The target is an N-acetyltransferase from Pantoea.

Target sequence: MEIKIGHIEDRQTEEYIIQQLWQHNSRFADVNMKPLNVILYDDEQHIQGGLLAHTWFGTLDIHYLWIDEAHRKHGTGRELMQKAEEEARRRGCHMAVVDTLSFQARGFYEKLGYRVYGEQDGYAQRFARYYLAKRL

Starting nanobody (VHH) sequence: EVQLVESGGRLVRTGGSLRLSCAASGSIPIILFMGWFRQAPGKEREVVALIRGPFGIPWHADFVKGRFTISRDNAKNTVYLQMNSLKPEDTAVYYCAAYSAPTRSVYWGQGTQVTVSS

Predicted starting complex, target first:
């Protein structure tokens, strides 16, 4: 066994650890949880953006939204969100949720019809984490 | 820390009705789901019904649709499960549960026994 200290974001490792903690701490992660991912590819099959989510208990639970800087002009983030919401409605979801540390990203979600339902203050940096929800 | 206290479980006849209550108290976190699970002897705990997020949208497992109804009283931080047309198969310990969005973890009550006799 080896212990390493990481100084760089490793999204794949972070997702694996989060998944293991979920399974350990909750019986909510039963057969009702299904992945929902919306990926933007260019003509050469390179990923230019993505939305990672799950649906469970009639709820779209959005974990990540990323758009390559070159595609952050007019409407790309909105299109990924709309695609995710459309698929969630097809699955029978009536609610979507997302959280963010960014006040500016909060505004993006609010323009899409999301409303803050919870706020948790950050520690030493005075950031807040906003929890937002939308009826679908 | 949130504390969940169930009440209302008892013995009832097949075809009868029962209402369970779950009161939340203490330091209430940001809750995404709150509702009811059940566990019959020798079986795994299974989800029965949930109230979803800030909009109070109910969700019911297929095996209770039309018979059980979940509801919420926001003023009392209390969730109810109205159980109608009870069957012997509904005999179980019923647990209140709340899923915290920030910690991605579940808070459980101690459970209340429901017994449905023939």
């Amino acid at each position: 066994m080896e212990i390493k200290i990481g100084h760089i974001e490793d999204r794949q490792t972070e997702e694996y650890i989060i998944q293991q903690l979920w399974q350990h701490n909750s019986r909510f992660a039963d057969v009702n949880m299904k992945p929902l991912n919306v990926i933007l590819y260019d003509d050469e099959q390179h990923i230019q953006g993505g939305l990672l989510a799950h649906t469970w208990f009639g709820t779209l639970d959005i974990h990540y939204l990323w758009i390559d800087e070159a595609h952050r002009k007019h409407g790309t983030g909105r299109e990924l969100m709309q695609k995710a919401e459309e698929e969630a409605r097809r699955r029978g979801c009536h609610m979507a949720v997302v959280d963010t540390l960014s006040f500016q990203a909060r505004g993006f979600y609010e323009k899409l019809g999301y409303r803050v339902y919870g706020e948790q203050d950050g520690y030493a940096q005075r950031f807040a984490r906003y929890y937002l929800a939308k009826r679908l | 820390e949130v504390q969940l206290v169930e009440s209302g479980g008892r013995l009832v006849r097949t075809g009868g009705s029962l209402r369970l209550s779950c009161a939340a108290s203490g330091s209430i976190p940001i809750i995404l789901f709150m509702g009811w699970f059940r566990q019959a002897p020798g079986k795994e705990r299974e989800v029965v019904a949930l109230i979803r997020g800030p909009f109070g949208i109910p969700w019911h497992a297929d095996f209770v649709k039309g018979r059980f109804t979940i509801s919420r009283d926001n003023a009392k931080n209390t969730v109810y499960l109205q159980m109608n047309s009870l069957k012997p198969e509904d005999t179980a310990v019923y647990y209140c549960a709340a899923y915290s969005a920030p910690t991605r973890s579940v808070y459980w009550g101690q459970g209340t026994q429901v017994t449905v006799s023939s």

All structures here are computed models, and all binding outcomes are predictions drawn from them rather than measurements.

## Ile30 to Gly

The binder's Ile30, in CDR1, rests against the target's Tyr117, Gly118, Glu119 and Tyr131, and the first mutation replaces it with Gly. Compared with the starting design, the mutant is predicted to be far worse. No reliable bound arrangement emerges. Glycine has no side chain, so it probably leaves this strand surface uncovered and loosens the loop.

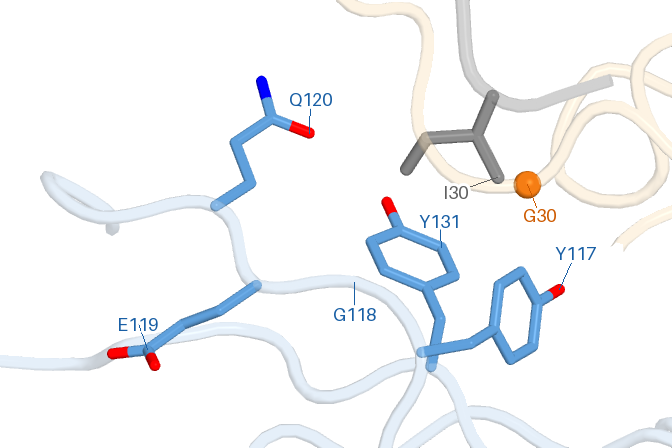
Binder Ile30 to Gly, with the old side chain in gray, the new residue in orange, and target Tyr117, Gly118, Glu119, Gln120 and Tyr131 in blue. Each close-up shows one of several predicted models, with close polar atoms joined by dashes; only those that persist from model to model count as bonds in the text.

## Ile30 to Tyr

The same Ile30, lying over target Tyr117 and Tyr131, now becomes Tyr. The bottom line is much poorer predicted binding than the starting design. The binder's placement is again uncertain, but a large ring may fit badly where a compact, branched side chain sits.

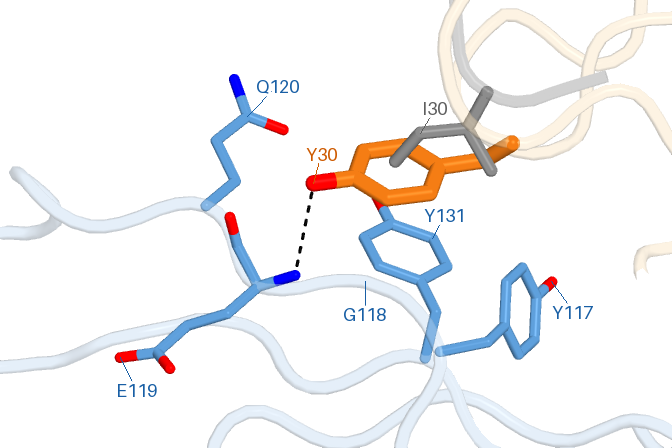
Binder Ile30 to Tyr, beside target Tyr117, Gly118, Glu119 and Tyr131.

## Phe33 to Val

The binder's Phe33, also in CDR1, touches target Trp56, Phe57 and Thr59. Versus the starting design, Phe33 to Val is predicted to bind far worse. The model yields no trustworthy contacts. Valine is still hydrophobic, but it probably lacks the reach to meet the two target rings.

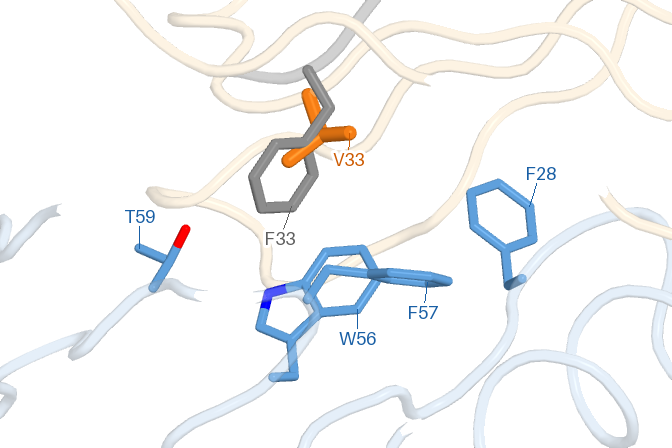
Binder Phe33 to Val, with target Phe28, Trp56, Phe57 and Thr59.

## Leu50 to Glu

In CDR2, the binder's Leu50 lies against target Phe57, and this mutant carries Glu instead. With the starting design as reference, the prediction is far worse. The complex cannot be modeled with confidence. A likely cause is the cost of stripping water from a carboxylate to bury it against a nonpolar ring.

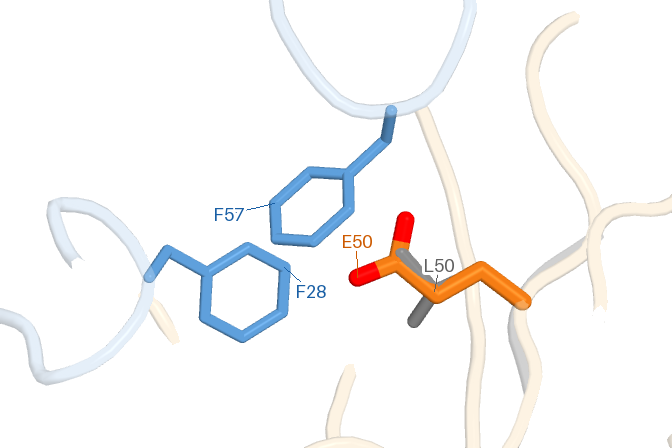
Binder Leu50 to Glu, overlaid on the earlier design's pose, with target Phe28 and Phe57.

## Leu50 to Phe

Leu50 to Phe puts an aromatic ring at the same binder position next to target Phe57. The result is much weaker predicted binding than the starting design, again without a dependable pose. Hydrophobicity alone seems insufficient, and the space may suit leucine's shape better than a rigid ring.

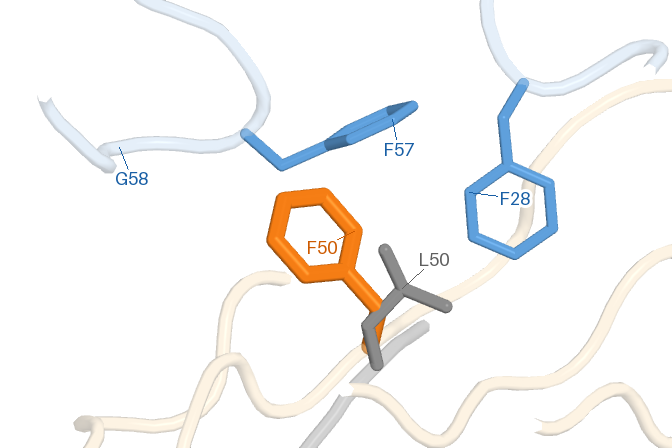
Binder Leu50 to Phe, superimposed on the earlier design's pose, with target Phe28, Phe57 and Gly58.

## Phe33 to Ala

Phe33 to Ala leaves a methyl group in place of the binder ring that meets target Trp56, Phe57 and Thr59. Versus the starting design, this mutant is expected to bind far worse. Its position on the target is unresolved. Together with the valine mutant, it suggests that this patch needs a large, flat partner.

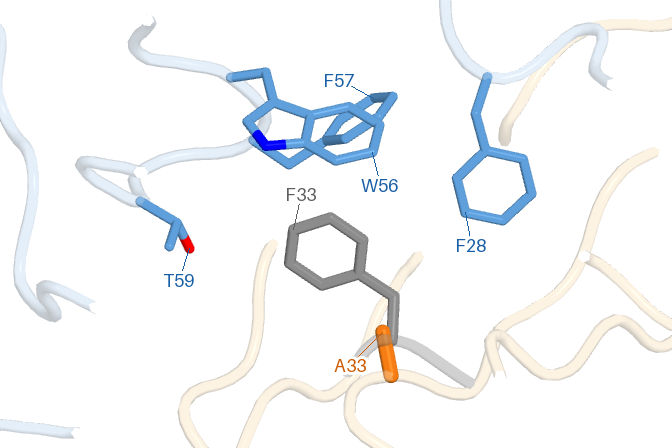
Binder Phe33 to Ala, placed on the earlier design's pose, with target Phe28, Trp56, Phe57 and Thr59.

## Arg52 to Met

The binder's Arg52, in CDR2, hydrogen bonds to the backbone of target Phe57 and Gly58 and leans on Gly58. Set against the starting design, Arg52 to Met is predicted to be better, and it becomes the best design so far.

Met52 gives up those hydrogen bonds and contacts target Met95, as the binder's Pro54 now does too. Arginine's bonds may not repay the cost of fitting a long, charged side chain here.

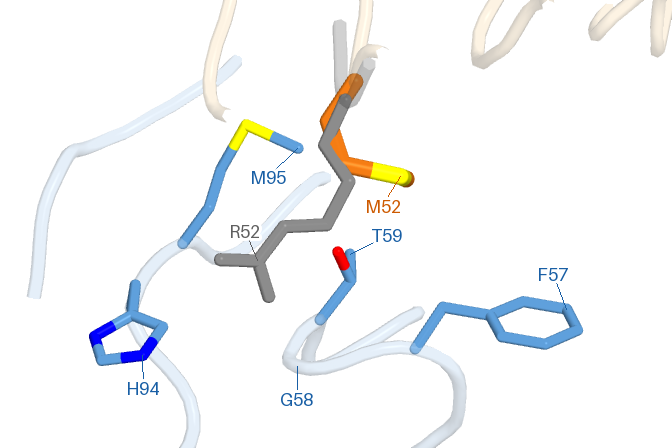
Binder Arg52 to Met, near target Phe57, Gly58 and Met95.

## Pro102 to Ala

With Met52 in place, the binder's Pro102, a CDR3 residue resting on target Gln120 and Tyr131, becomes Ala. The upshot is improved predicted binding over the best design so far, and the mutation is kept.

Ala102 only grazes those two residues, so added contact does not explain the gain. Removing proline's ring may relieve crowding or let the loop relax.

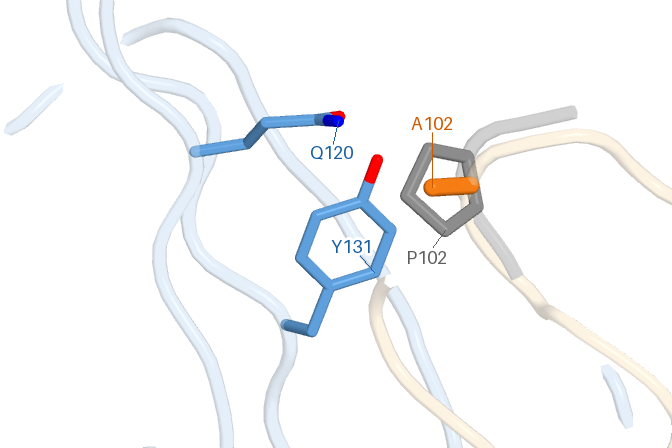
Binder Pro102 to Ala, facing target Gln120 and Tyr131.

## Ala102 to Trp

The binder's new Ala102, scarcely in reach of target Gln120 and Tyr131, is changed to Trp. Versus the best design so far, the mutant is predicted to bind worse, so Ala stays.

Trp102 does press against both target residues, as proline does in the starting design. Since alanine outranks both, this position seems to favor a small side chain over closer packing.

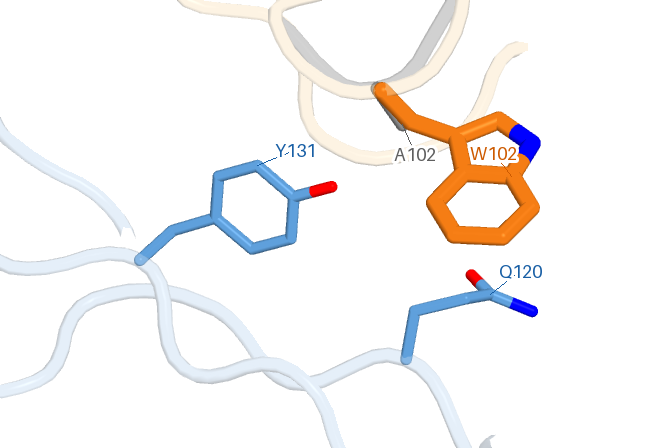
Binder Ala102 to Trp, with target Gln120 and Tyr131.

## Ile30 to Leu

In the best design so far, binder Ile30 touches target Tyr117, Gly118 and Tyr131, and here it becomes its isomer, Leu. Against that reference, the prediction is worse, and Ile is retained.

Leu30 still meets target Gly118 and Tyr131 but loses Tyr117, which suggests that the position of the branch matters. The binder's Arg104 also comes close to target Arg129, and repulsion between them may contribute.

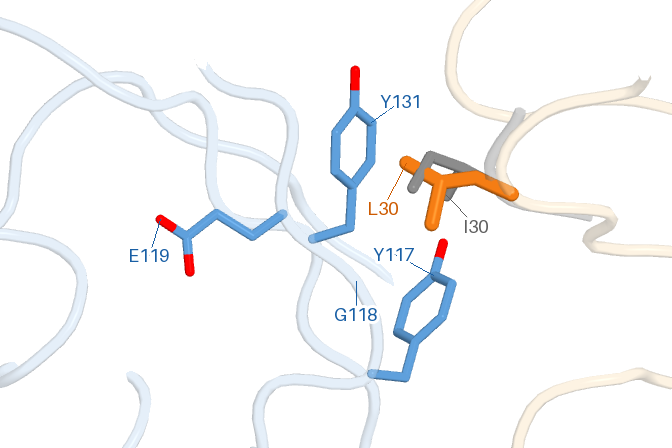
Binder Ile30 to Leu, alongside target Tyr117, Gly118, Glu119 and Tyr131.

## Met52 to Ser

The binder's Met52, which at this stage contacts target Phe57 and Met95, is shortened to Ser. The bottom line is stronger predicted binding than the best design so far, and Ser52 is carried forward with Ala102.

Ser52 keeps the contact with target Met95, and the binder's Phe33 regains one with target Thr59. The progression from Arg through Met to Ser suggests that less bulk here lets neighboring residues settle against the target.

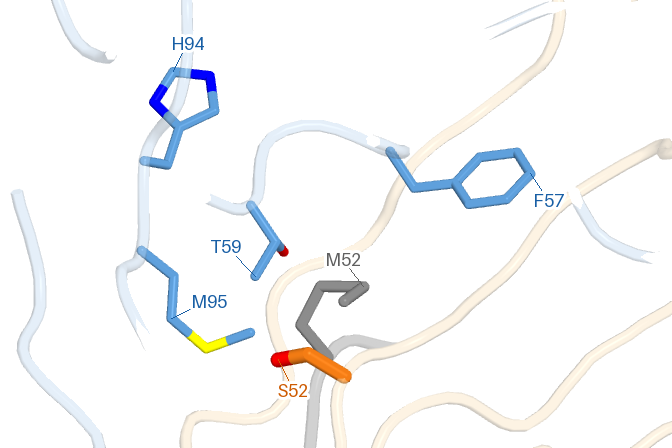
Binder Met52 to Ser, with target Phe57, Thr59, His94 and Met95.

## Phe55 to Tyr

The binder's Phe55, in CDR2, lies across target Met95, Arg115, Ala133, Lys134 and Arg135. Versus the best design so far, Phe55 to Tyr is predicted to bind about equally well, and Phe remains.

Tyr55 loses the contact with target Arg115, keeps the others, and hydrogen bonds to the backbone of Ala133, Lys134 and Arg135. The new bonds may do little more than replace those that the same groups would make with water.

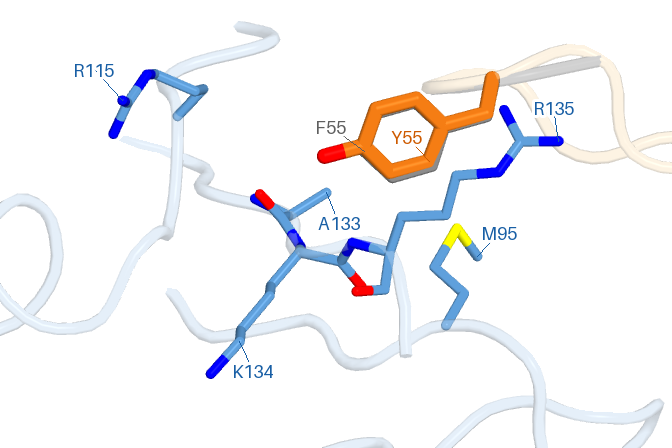
Binder Phe55 to Tyr, among target Met95, Arg115, Ala133, Lys134 and Arg135.

## Ile30 to Tyr, with Ser52 and Ala102

Ile30 to Tyr is now made in the updated binder, where Ile30 touches target Tyr117, Gly118, Gln120 and Tyr131. Compared with the best design so far, the mutant is predicted to be far worse and is set aside.

This time contacts can be read: Tyr30 meets target Gly118, Glu119 and Tyr131 and hydrogen bonds to the Glu119 backbone. That bond apparently cannot offset the poorer fit, with target Tyr117 and Gln120 no longer touched.

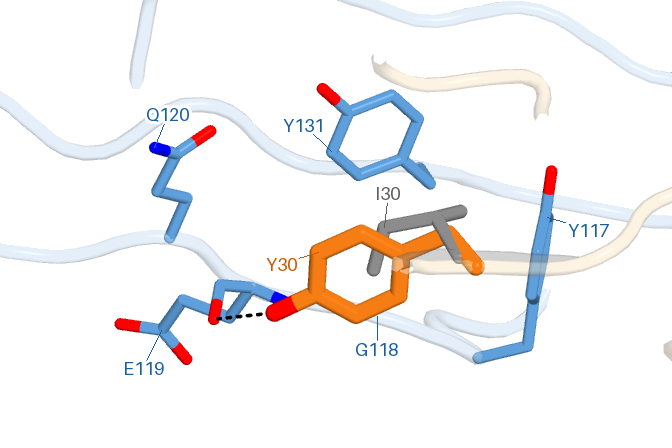
Binder Ile30 to Tyr, with target Tyr117, Gly118, Glu119, Gln120 and Tyr131.

## Tyr99 to Asp

In CDR3, the binder's Tyr99 nestles against target Trp22, Phe28 and Trp56, and this mutation turns it into Asp. The net effect is poorer predicted binding than the best design so far, so Tyr stays.

Asp99 forms a salt bridge with target Arg27, which the binder's Val106 now also touches. It keeps target Phe28 but loses both tryptophans, and the charge pair is probably worth less than that aromatic packing.

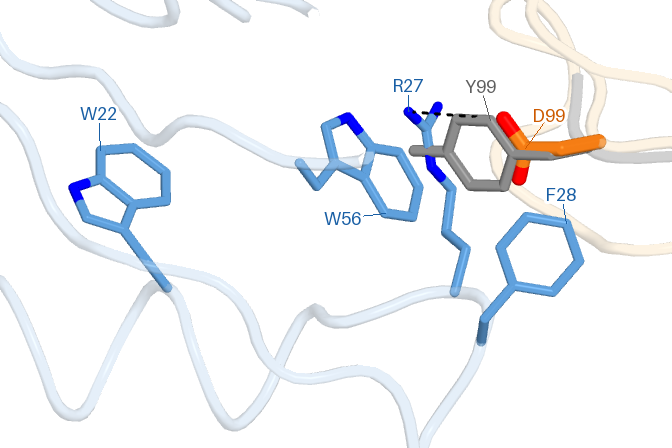
Binder Tyr99 to Asp, near target Trp22, Arg27, Phe28 and Trp56.

## Ile57 to Glu

The binder's Ile57, in CDR2, sits against target His94 and Arg135. Versus the best design so far, Ile57 to Glu is expected to bind about as well, and it is not adopted.

Glu57 still touches target His94 and makes a salt bridge with Arg135. Once the cost of shedding water is paid, this seems an even trade for the nonpolar contact.

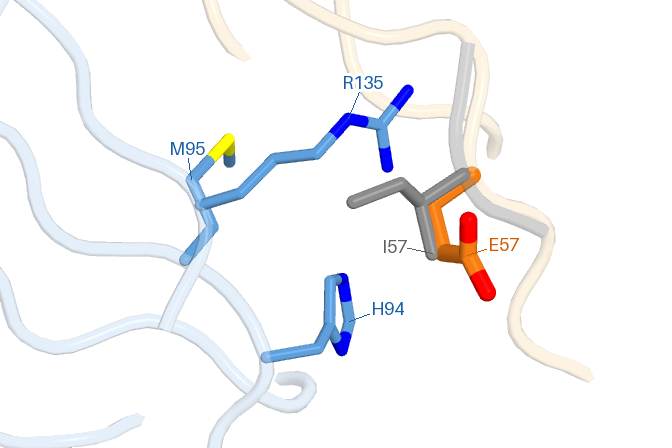
Binder Ile57 to Glu, beside target His94, Met95 and Arg135.

## What the predictions favor

The best design overall differs from the start by Arg52 to Ser and Pro102 to Ala. It is predicted to bind far better than the starting nanobody, and its interface is modeled with confidence.

Final sequence: EVQLVESGGRLVRTGGSLRLSCAASGSIPIILFMGWFRQAPGKEREVVALISGPFGIPWHADFVKGRFTISRDNAKNTVYLQMNSLKPEDTAVYYCAAYSAATRSVYWGQGTQVTVSS

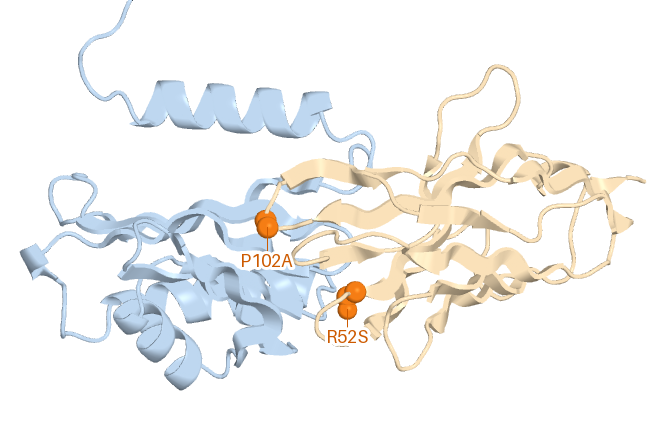
The whole final complex, with the target in pale blue, the binder in pale orange, and the binder's changed side chains, Ser52 and Ala102, as orange spheres.

The predictions favor a binder that covers the target's aromatic residues Trp22, Phe28, Trp56 and Phe57 with closely fitting, largely nonpolar side chains. That means rings at binder Phe33 and Tyr99, and leucine at position 50. On the strand surface around target Tyr117 and Tyr131, the binder's Ile30 is preferred to Gly, Tyr and even Leu. Binder Leu32, Phe37, Val47, Pro54, Trp59, Ala101 and Val106 also make contact, though no mutant tests their importance.

Small side chains are favored at binder positions 52 and 102, with Ser and Ala the best of those tried. There is more latitude near target Arg135, where binder position 55 accepts Phe or Tyr and position 57 accepts Ile or Glu.

The models argue against shrinking the binder's rings at 33 and 99, placing an acid at 50 or 99, putting a ring at 30 or 50, and adding bulk at 52 or 102. None of the mutants that gain a hydrogen bond or salt bridge improves predicted binding, so on this surface a good fit of shapes appears to count for more than extra polar contacts.